A phenylalanine sits on a helix of this DUF5615 domain-containing protein from unclassified Bacteroidota, a greasy ring with charged lysines for neighbours. That helix and the nearby strands form the target site for a 92-residue minibinder.

The target sequence: MKFLIDVCLGVLIEKKLSESFNYDFKNIRDIDSQMEDTNILKIAYNEKRIIITSDKDFGELIFKNKMKHHGILLLKFDDLPFNNRVDAIINILKNYNKYLDNNFCVYHNNKLRIKKL

The starting binder: QNHEDIPPYTVEEIVAIFEGYQKYYEDLLAKYGHSSPKIERSIEKRLREARELIEIIQDPNISEEERKQDIDEIQYHFFMIDEDLDDLEALN

Backbone model:
């Protein structure tokens, strides 16, 4: 599976994910940490990557602007301690990875909601 | 299991869910008053946008692809409204 990790998740989460999985992770921080969301979507679409982000603006781009994608995982968990955020992402990528491809997924209040597109 | 699959809803289901969110929001305002102008503006904006799209999806002349895309956008607004309602209720 191929992922594109948005800067908003932070370097420690980026490190934890690469340590926990053999997935193909690309970090926006390594390309341009100030990249606009529309360009992030274009890279992810062209490289067939699922975006992992906490930025709700990707929902607007997908549904209002009709931009193409291969899947979005939106994490709304800023209210959680860091370790709980890491555990949530690891659990999703381990146990729910087959639901992420081409879908819009939102994690909030300890629940993953999957909008199949 | 801690997941919920959100299928494409029918137009009738969309209307019923929209009316449910609108009533729940009105009940919170009646019970607690105006506790967060920021969250309330977000809910109200999304309710307006969803209502406009609900009128569009009831038009028999739009294509099924356009109807599906508009239903998907309405369901996205429902996700965001549901989370905003949880946050608003938690303040009280």
């Amino acid at each position: 599976m191929k992922f594109l990790i948005d800067v908003c998740l932070g370097v420690l989460i980026e490190k934890k994910l690469s340590e926990s999985f053999n997935y193909d992770f690309k970090n926006i921080r390594d390309i341009d940490s100030q990249m606009e969301d529309t360009n992030i979507l274009k890279i992810a679409y062209n490289e067939k990557r699922i975006i992992i982000t906490s930025d709700k603006d990707f929902g607007e781009l997908i549904f209002k602007n009709k931009m193409k994608h291969h899947g979005i995982l939106l994490l709304k968990f800023d209210d959680l301690p860091f370790n709980n955020r890491v555990d949530a992402i690891i659990n999703i990528l381990k146990n729910y990875n087959k639901y992420l491809d081409n879908n819009f997924c939102v994690y909030h209040n300890n629940k993953l909601r999957i909008k199949k597109l | 299991q801690n997941h919920e699959d959100i299928p494409p809803y029918t137009v009738e289901e969309i209307v019923a869910i929209f009316e449910g969110y609108q009533k729940y929001y009105e009940d919170l305002l009646a019970k607690y008053g105006h506790s967060s102008p920021k969250i309330e503006r977000s809910i109200e904006k999304r309710l307006r946008e969803a209502r406009e799209l609900i009128e569009i999806i009831q038009d028999p002349n739009i294509s099924e692809e356009e109807r599906k895309q508009d239903i998907d956008e309405i369901q996205y607004h429902f996700f965001m409204i549901d989370e905003d309602l949880d946050d608003l209720e938690a303040l009280n």

Every structure and effect on binding here is computed, so treat each as a plausible guess rather than a measurement.

In the starting model, a short binder strand pairs with the backbone of target L112 and I114, while the binder's third helix lies across target F63, F104 and V106. Each mutant is made from, and compared with, the best design so far, called the parent. Mutations are always in the binder.

## Mutant 1: P8N and F79Y

Problem: The binder's loop residue P8 grazes target K115, and F79, on the third helix, rests against target F104, V106 and K115. Which direction does binding move with P8N and F79Y?

Solution: Nowhere; the prediction stays flat, and the parent stands. N8 hydrogen-bonds to target K115, while Y79 trades the old contacts for target K76. Gains and losses may cancel.

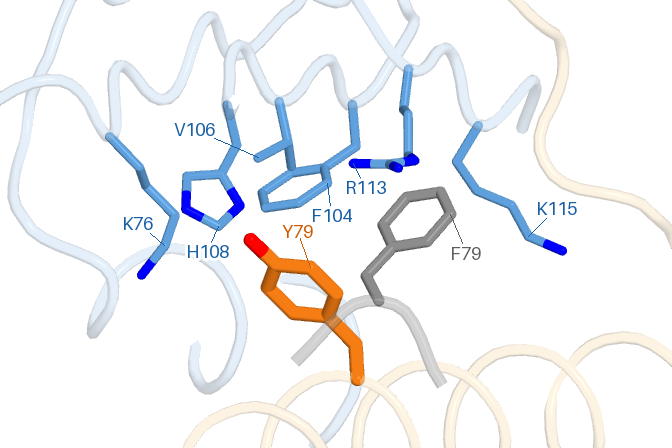
F79Y, with the old side chain gray, the new one orange and target residues, including K76, F104 and V106, blue. Only one of the repeated predictions is pictured each time, with dashes for its possible hydrogen bonds; a bond that most other predictions lack is treated as absent in the text.

## Mutant 2: E55K

Problem: E55, on the binder's second helix, has no lasting contact with the target. Is E55K an upgrade?

Solution: No, more of a predicted sidegrade, and it is not kept. The lysine also finds no steady partner, probably why reversing the charge matters so little.

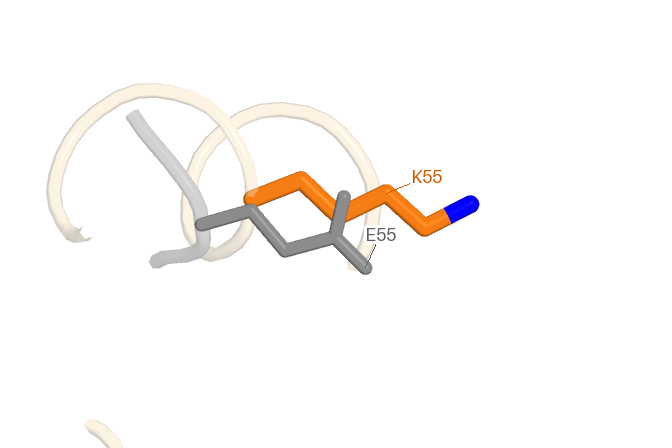
E55K, with no target residue near enough to draw.

## Mutant 3: M80P

Problem: M80, on the binder's third helix, only brushes target L74 and K76. Does M80P hurt binding?

Solution: Yes, predicted binding suffers badly, and the binder can no longer be placed reliably. Proline lacks a backbone hydrogen-bond donor and probably distorts the helix that faces the target.

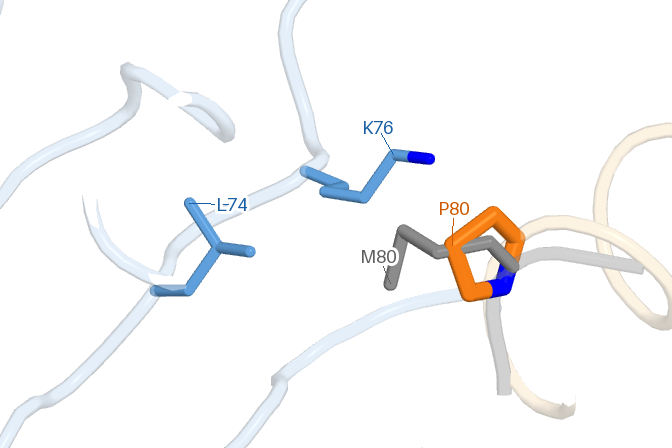
M80P laid onto the parent's pose, beside target L74 and K76.

## Mutant 4: D5G and E73M

Problem: D5, on the binder's strand, forms a salt bridge with target K116. E73, on the third helix, leans on target F63 and K64 and bridges to K66. Which way does binding move with D5G and E73M?

Solution: Sharply downward in the model, which finds no convincing arrangement for the pair. Both mutations remove an acid facing a lysine, and glycine may also loosen the strand. Either could be responsible.

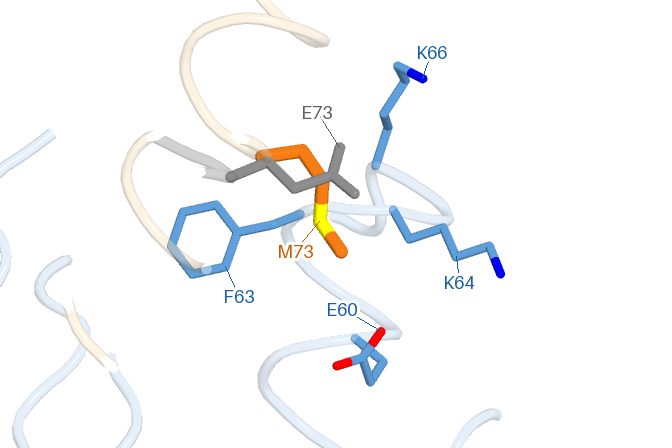
E73M near target E60, F63, K64 and K66.

## Mutant 5: F79Y and D82P

Problem: Binder F79 touches target F104, V106 and K115. One helical turn along, D82 pairs with target R113. Is F79Y with D82P an upgrade?

Solution: No, a predicted downgrade, with an uncertain binding position. F79Y is tolerated in mutant 1, so suspicion falls on the proline, which removes a charge and may bend the helix.

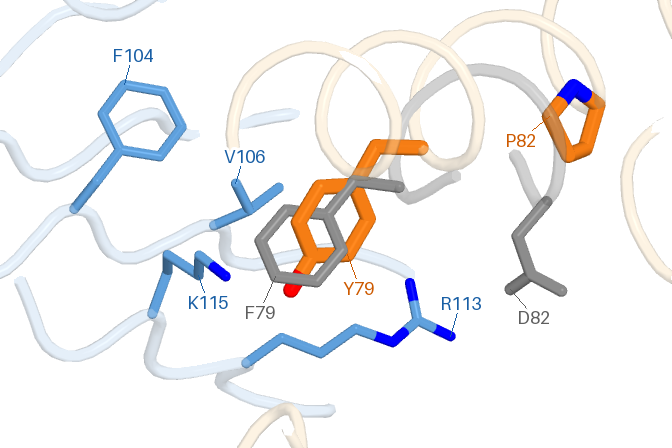
F79Y and D82P near target F104, V106, R113 and K115.

## Mutant 6: D70F and E73D

Problem: On the binder's third helix, D70 has no steady partner, while E73 meets target F63, K64 and K66. Do D70F and E73D hurt binding?

Solution: Yes, computed binding falls steeply, leaving no trustworthy complex to inspect. Aspartate keeps the charge but is shorter and less suited to a helix than glutamate. That may matter here, though the new phenylalanine could also be at fault.

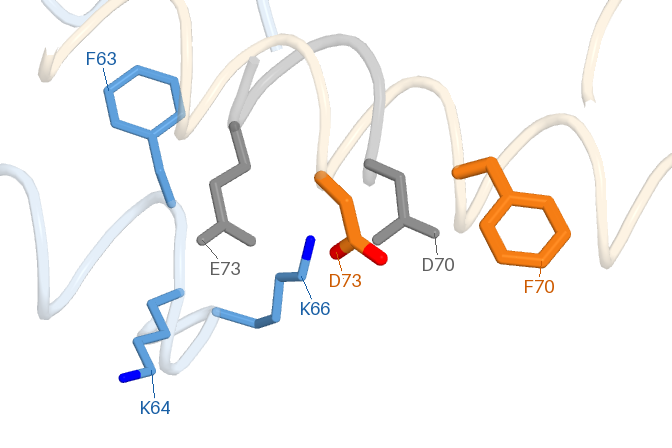
E73D and D70F near target F63, K64 and K66.

## Mutant 7: D5N and Q69V

Problem: Binder D5 pairs with target K116, and Q69, on the third helix, rests on target K66. Where does binding go with D5N and Q69V?

Solution: Nowhere, by prediction, so the parent stays. N5 skims target Y99, I114 and K116, and V69 still touches target K66. The salt bridge at binder position 5 looks dispensable.

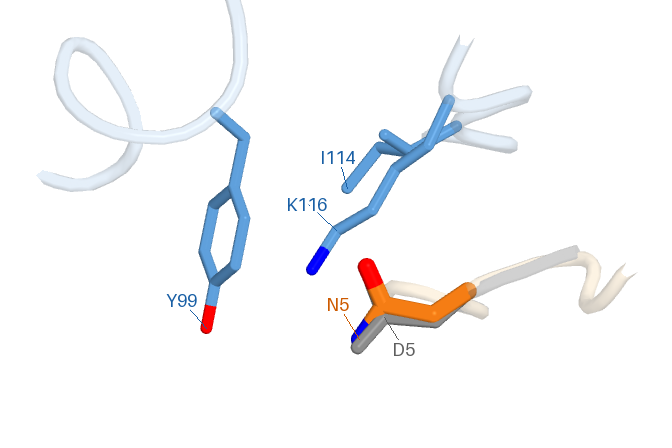
D5N near target Y99, I114 and K116.

## Mutant 8: E73Q and Y76H

Problem: Binder E73 contacts target F63, K64 and K66. A turn away, Y76 nestles against target G59, E60, F63 and F104, hydrogen-bonding to E60. Is E73Q with Y76H an upgrade?

Solution: No, a large predicted downgrade, with no dependable placement. Glutamine cannot form the salt bridge, and histidine probably fills the tyrosine's space poorly, but the effects cannot be separated.

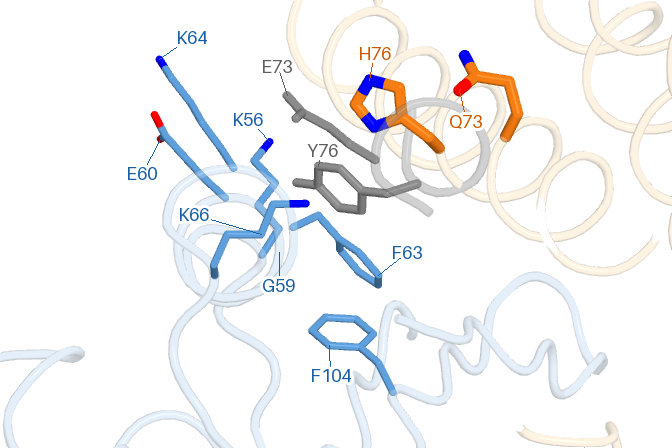
Y76H and E73Q among target residues including E60, F63, K66 and F104.

## Mutant 9: E73G and E83H

Problem: Binder E73 bridges to target K66. Farther along the same helix, E83 pairs with target K76 and touches H108. Do E73G and E83H hurt binding?

Solution: Yes, severely, according to the model, which cannot settle on a complex. Both acids are gone, and glycine may weaken the helix. Each E73 replacement so far accompanies a large loss, though always with another mutation.

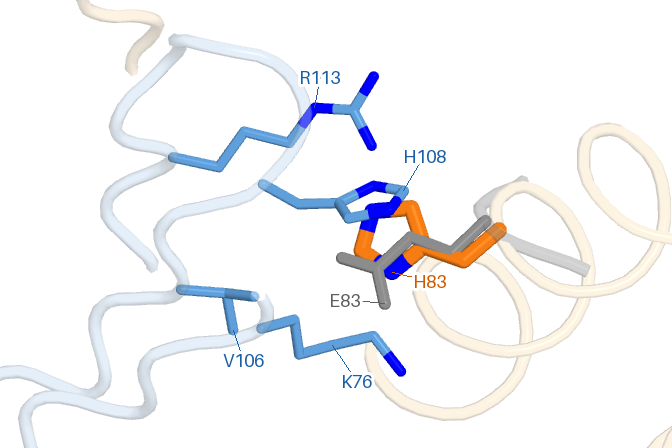
E83H near target K76, V106, H108 and R113.

## Mutant 10: I6F and D82E

Problem: I6, just past the binder's strand, touches target I114 and K115 and shares a backbone hydrogen bond with I114. Binder D82 pairs with target R113. Which direction does binding move with I6F and D82E?

Solution: Predicted binding stays level, and neither mutation is kept. F6 lies against target R113 and I114, and both the backbone bond and the salt bridge survive, which likely explains the tie.

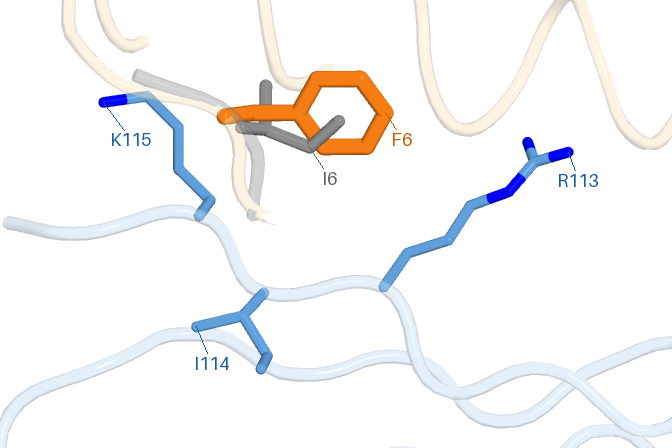
I6F near target R113, I114 and K115.

## Mutant 11: I14T and E83W

Problem: I14, on the binder's first helix, makes no steady target contact. Binder E83 touches target H108 and forms a salt bridge with K76. Is I14T with E83W an upgrade?

Solution: Yes, a predicted upgrade, and this becomes the parent. W83 spreads across target K56, L74, L75 and K76, where leucines and the hydrocarbon stems of lysines plausibly suit a broad ring. The binder also shifts: T14 and its neighbours reach target L117, while binder N2 loses its hydrogen bonds to target Y96 and L112. Neither mutation can take sole credit.

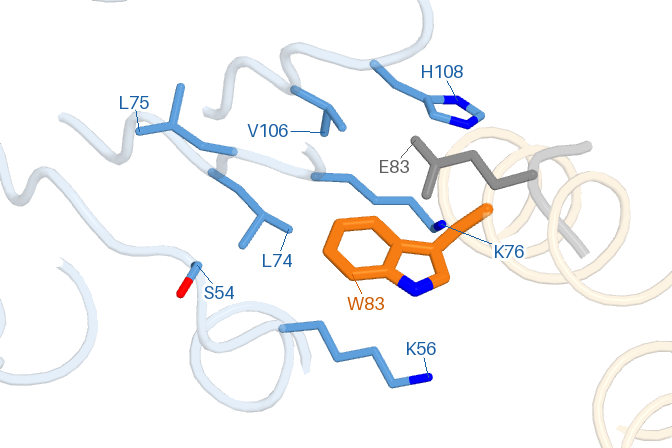
E83W among target residues including K56, L74, L75 and K76.

## Mutant 12: F79L

Problem: In the new parent, binder F79 contacts target F104, V106 and the stretch from R113 to K116. Does F79L hurt binding?

Solution: No, it is predicted to help, and it is carried forward. L79 sits against target F104, R113 and K116, and binder W83 now reaches target V106, though binder D82 loses its bridge to target R113. Leucine may keep the spot hydrophobic while giving the tryptophan room to settle.

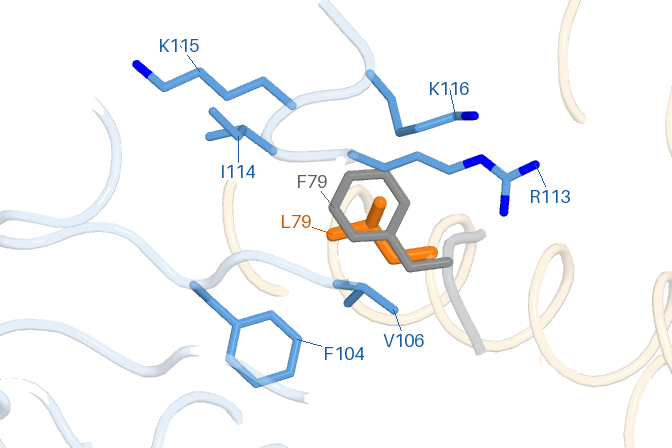
F79L near target F104, V106 and R113 through K116.

## Mutant 13: W83F

Problem: Binder W83 covers target K56, L74, L75, K76 and V106. Which way does binding move with W83F?

Solution: Downward in the prediction, so tryptophan stays. Of those target residues, F83 holds only K76 and V106. This single mutation suggests that the larger ring's reach matters, beyond simply being aromatic.

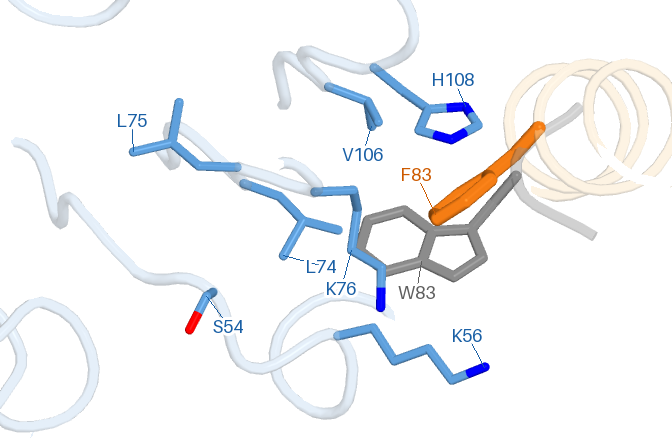
W83F among target residues including K56, L74, K76 and V106.

## Mutant 14: Y21T and D82E

Problem: Y21, on the binder's first helix, rests on target K116 and hydrogen-bonds to its backbone. Binder D82 now touches target R113 and pairs with K116. Is Y21T with D82E an upgrade?

Solution: No, a computed downgrade. T21 has no steady partner, E82 only grazes target H108 and R113, and the first helix lets go of target L117. Losing the tyrosine seems the likelier cause, since D82E is tolerated in mutant 10, albeit in a different parent.

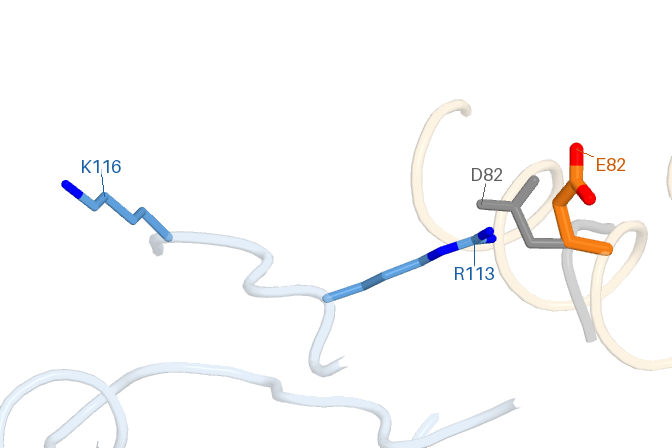
D82E near target R113 and K116.

## Mutant 15: Y76Q and D86A

Problem: Binder Y76 lies against target G59, F63 and F104 and hydrogen-bonds to E60. Binder D86, on the same helix, hydrogen-bonds to target H108 and pairs with R113. Do Y76Q and D86A hurt binding?

Solution: Yes, expected binding drops greatly, and the binder's position becomes uncertain. Glutamine has no ring and alanine no polar group, so lost packing, lost polar bonds or both could be responsible.

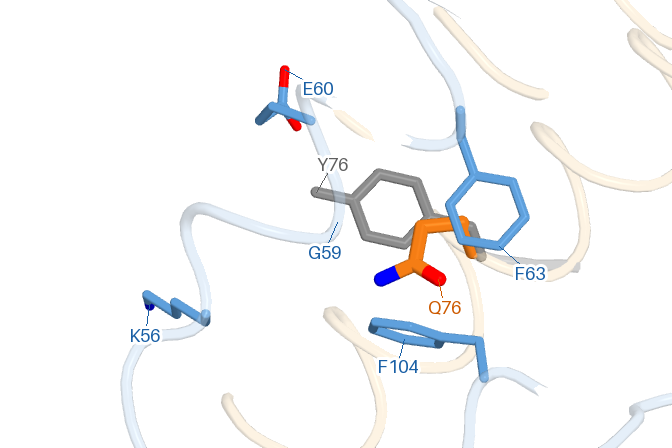
Y76Q laid onto the parent's pose, near target K56, G59, E60, F63 and F104.

## Mutant 16: L79A

Problem: Binder L79 touches target F104, R113 and K116. Where does binding go with L79A?

Solution: Far downward, the model predicts. A79 touches only target V106, binder Y21 releases target K116, and binder E49 loses its bridge to target K64. Although leucine improves on phenylalanine, a lone methyl group is probably too small to fill this space.

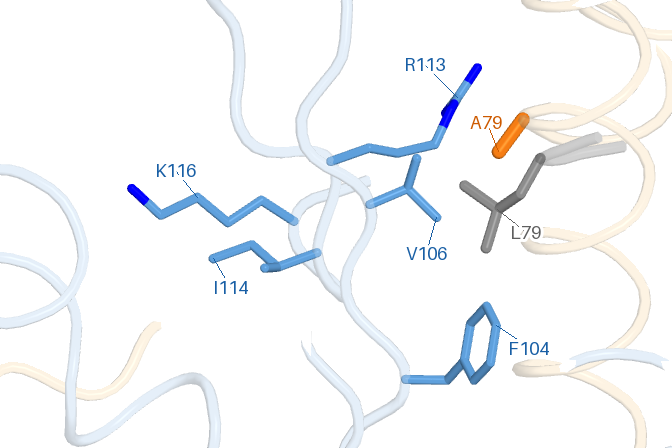
L79A near target F104, V106, R113, I114 and K116.

## Mutant 17: D84E

Problem: D84, on the binder's third helix, makes glancing contact with target K56. Is D84E an upgrade?

Solution: No, a sidegrade in the model, so the parent remains. The longer acid finds no lasting partner, and there seems to be little contact to lose.

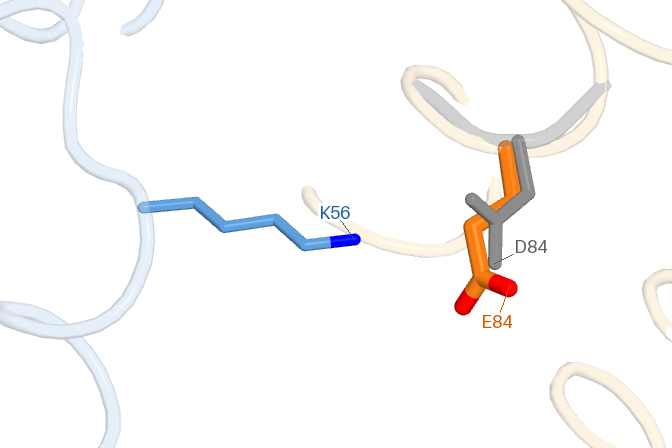
D84E beside target K56.

## Mutant 18: Q58K and I81L

Problem: Neither Q58, on the binder's second helix, nor I81, on its third, steadily contacts the target. Do Q58K and I81L hurt binding?

Solution: No, predicted binding improves, and both join the parent. The binder shifts, with N2 regaining its backbone bond to target L112 and H3 settling on target Y96 and I114, while the first helix leaves target L117. Neither new side chain has a steady target partner, so direct contacts do not explain the gain.

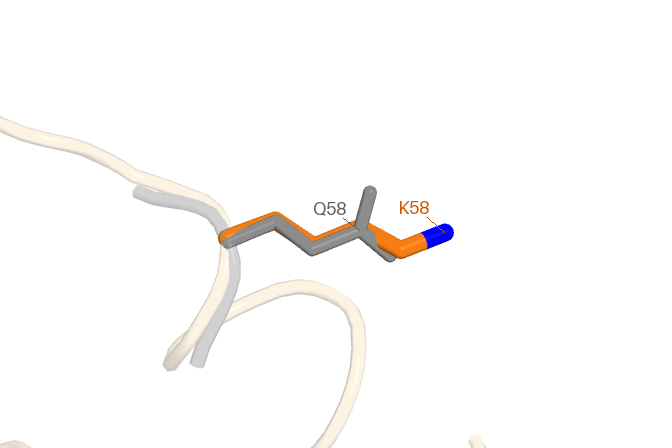
Q58K, with the old binder laid onto the new pose and no target residue near enough to draw.

## Mutant 19: D5V

Problem: On the binder's strand, D5 forms a salt bridge with target K116. Which direction does binding move with D5V?

Solution: Nowhere; computed binding is flat, and the parent stands. V5 lies against target Y99, I114 and K116. Valine suits strands, and its packing may offset the lost charge pair.

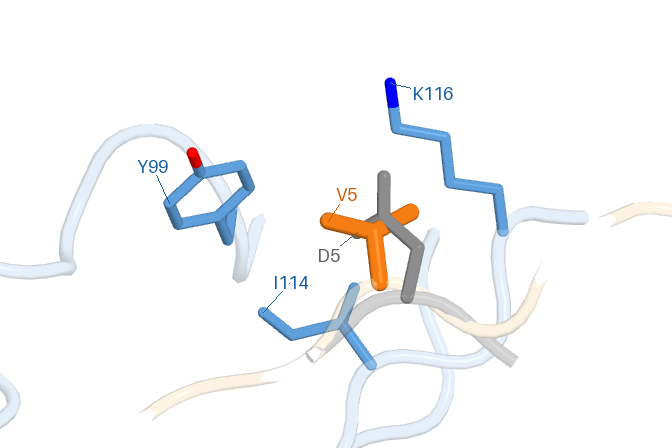
D5V near target Y99, I114 and K116.

## What this target wants

The best design is mutant 18, which carries I14T, Q58K, F79L, I81L and E83W and is predicted to bind far better than the start, with a confidently modelled interface.

Its sequence: QNHEDIPPYTVEETVAIFEGYQKYYEDLLAKYGHSSPKIERSIEKRLREARELIEIIKDPNISEEERKQDIDEIQYHFLMLDWDLDDLEALN

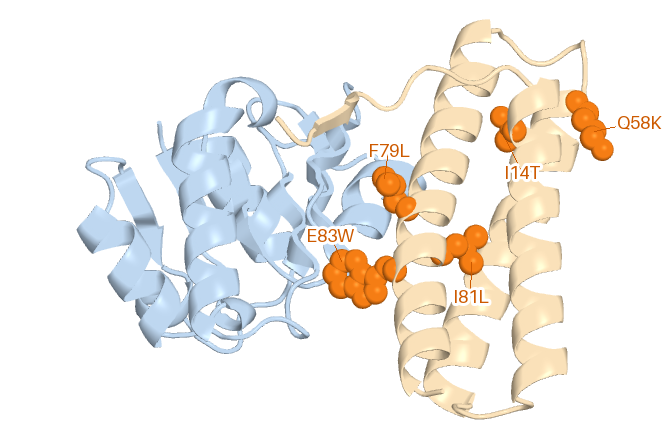
The final complex, with the target pale blue, the binder pale orange and side chains that differ from the start as orange spheres.

The predictions favor a binder whose third helix presents well-sized hydrophobic side chains. At position 83, tryptophan beats phenylalanine and spans target K56, L74, L75 and K76. With that tryptophan present, position 79 prefers leucine against target F104, ahead of phenylalanine and far ahead of alanine. Binder E73 and Y76, both against target F63, look worth preserving, although the evidence comes only from double mutants.

Around this core, the favored design pairs binder acids D72, D82, D84 and D87 with target K115, R113, K56 and K76, respectively. Its short strand holds target L112 and I114 through backbone bonds, which may be why binder positions 5 and 6 accept some different side chains. The predictions argue against proline in the third helix, against shrinking L79 or W83, and against mutation pairs that replace E73 or Y76.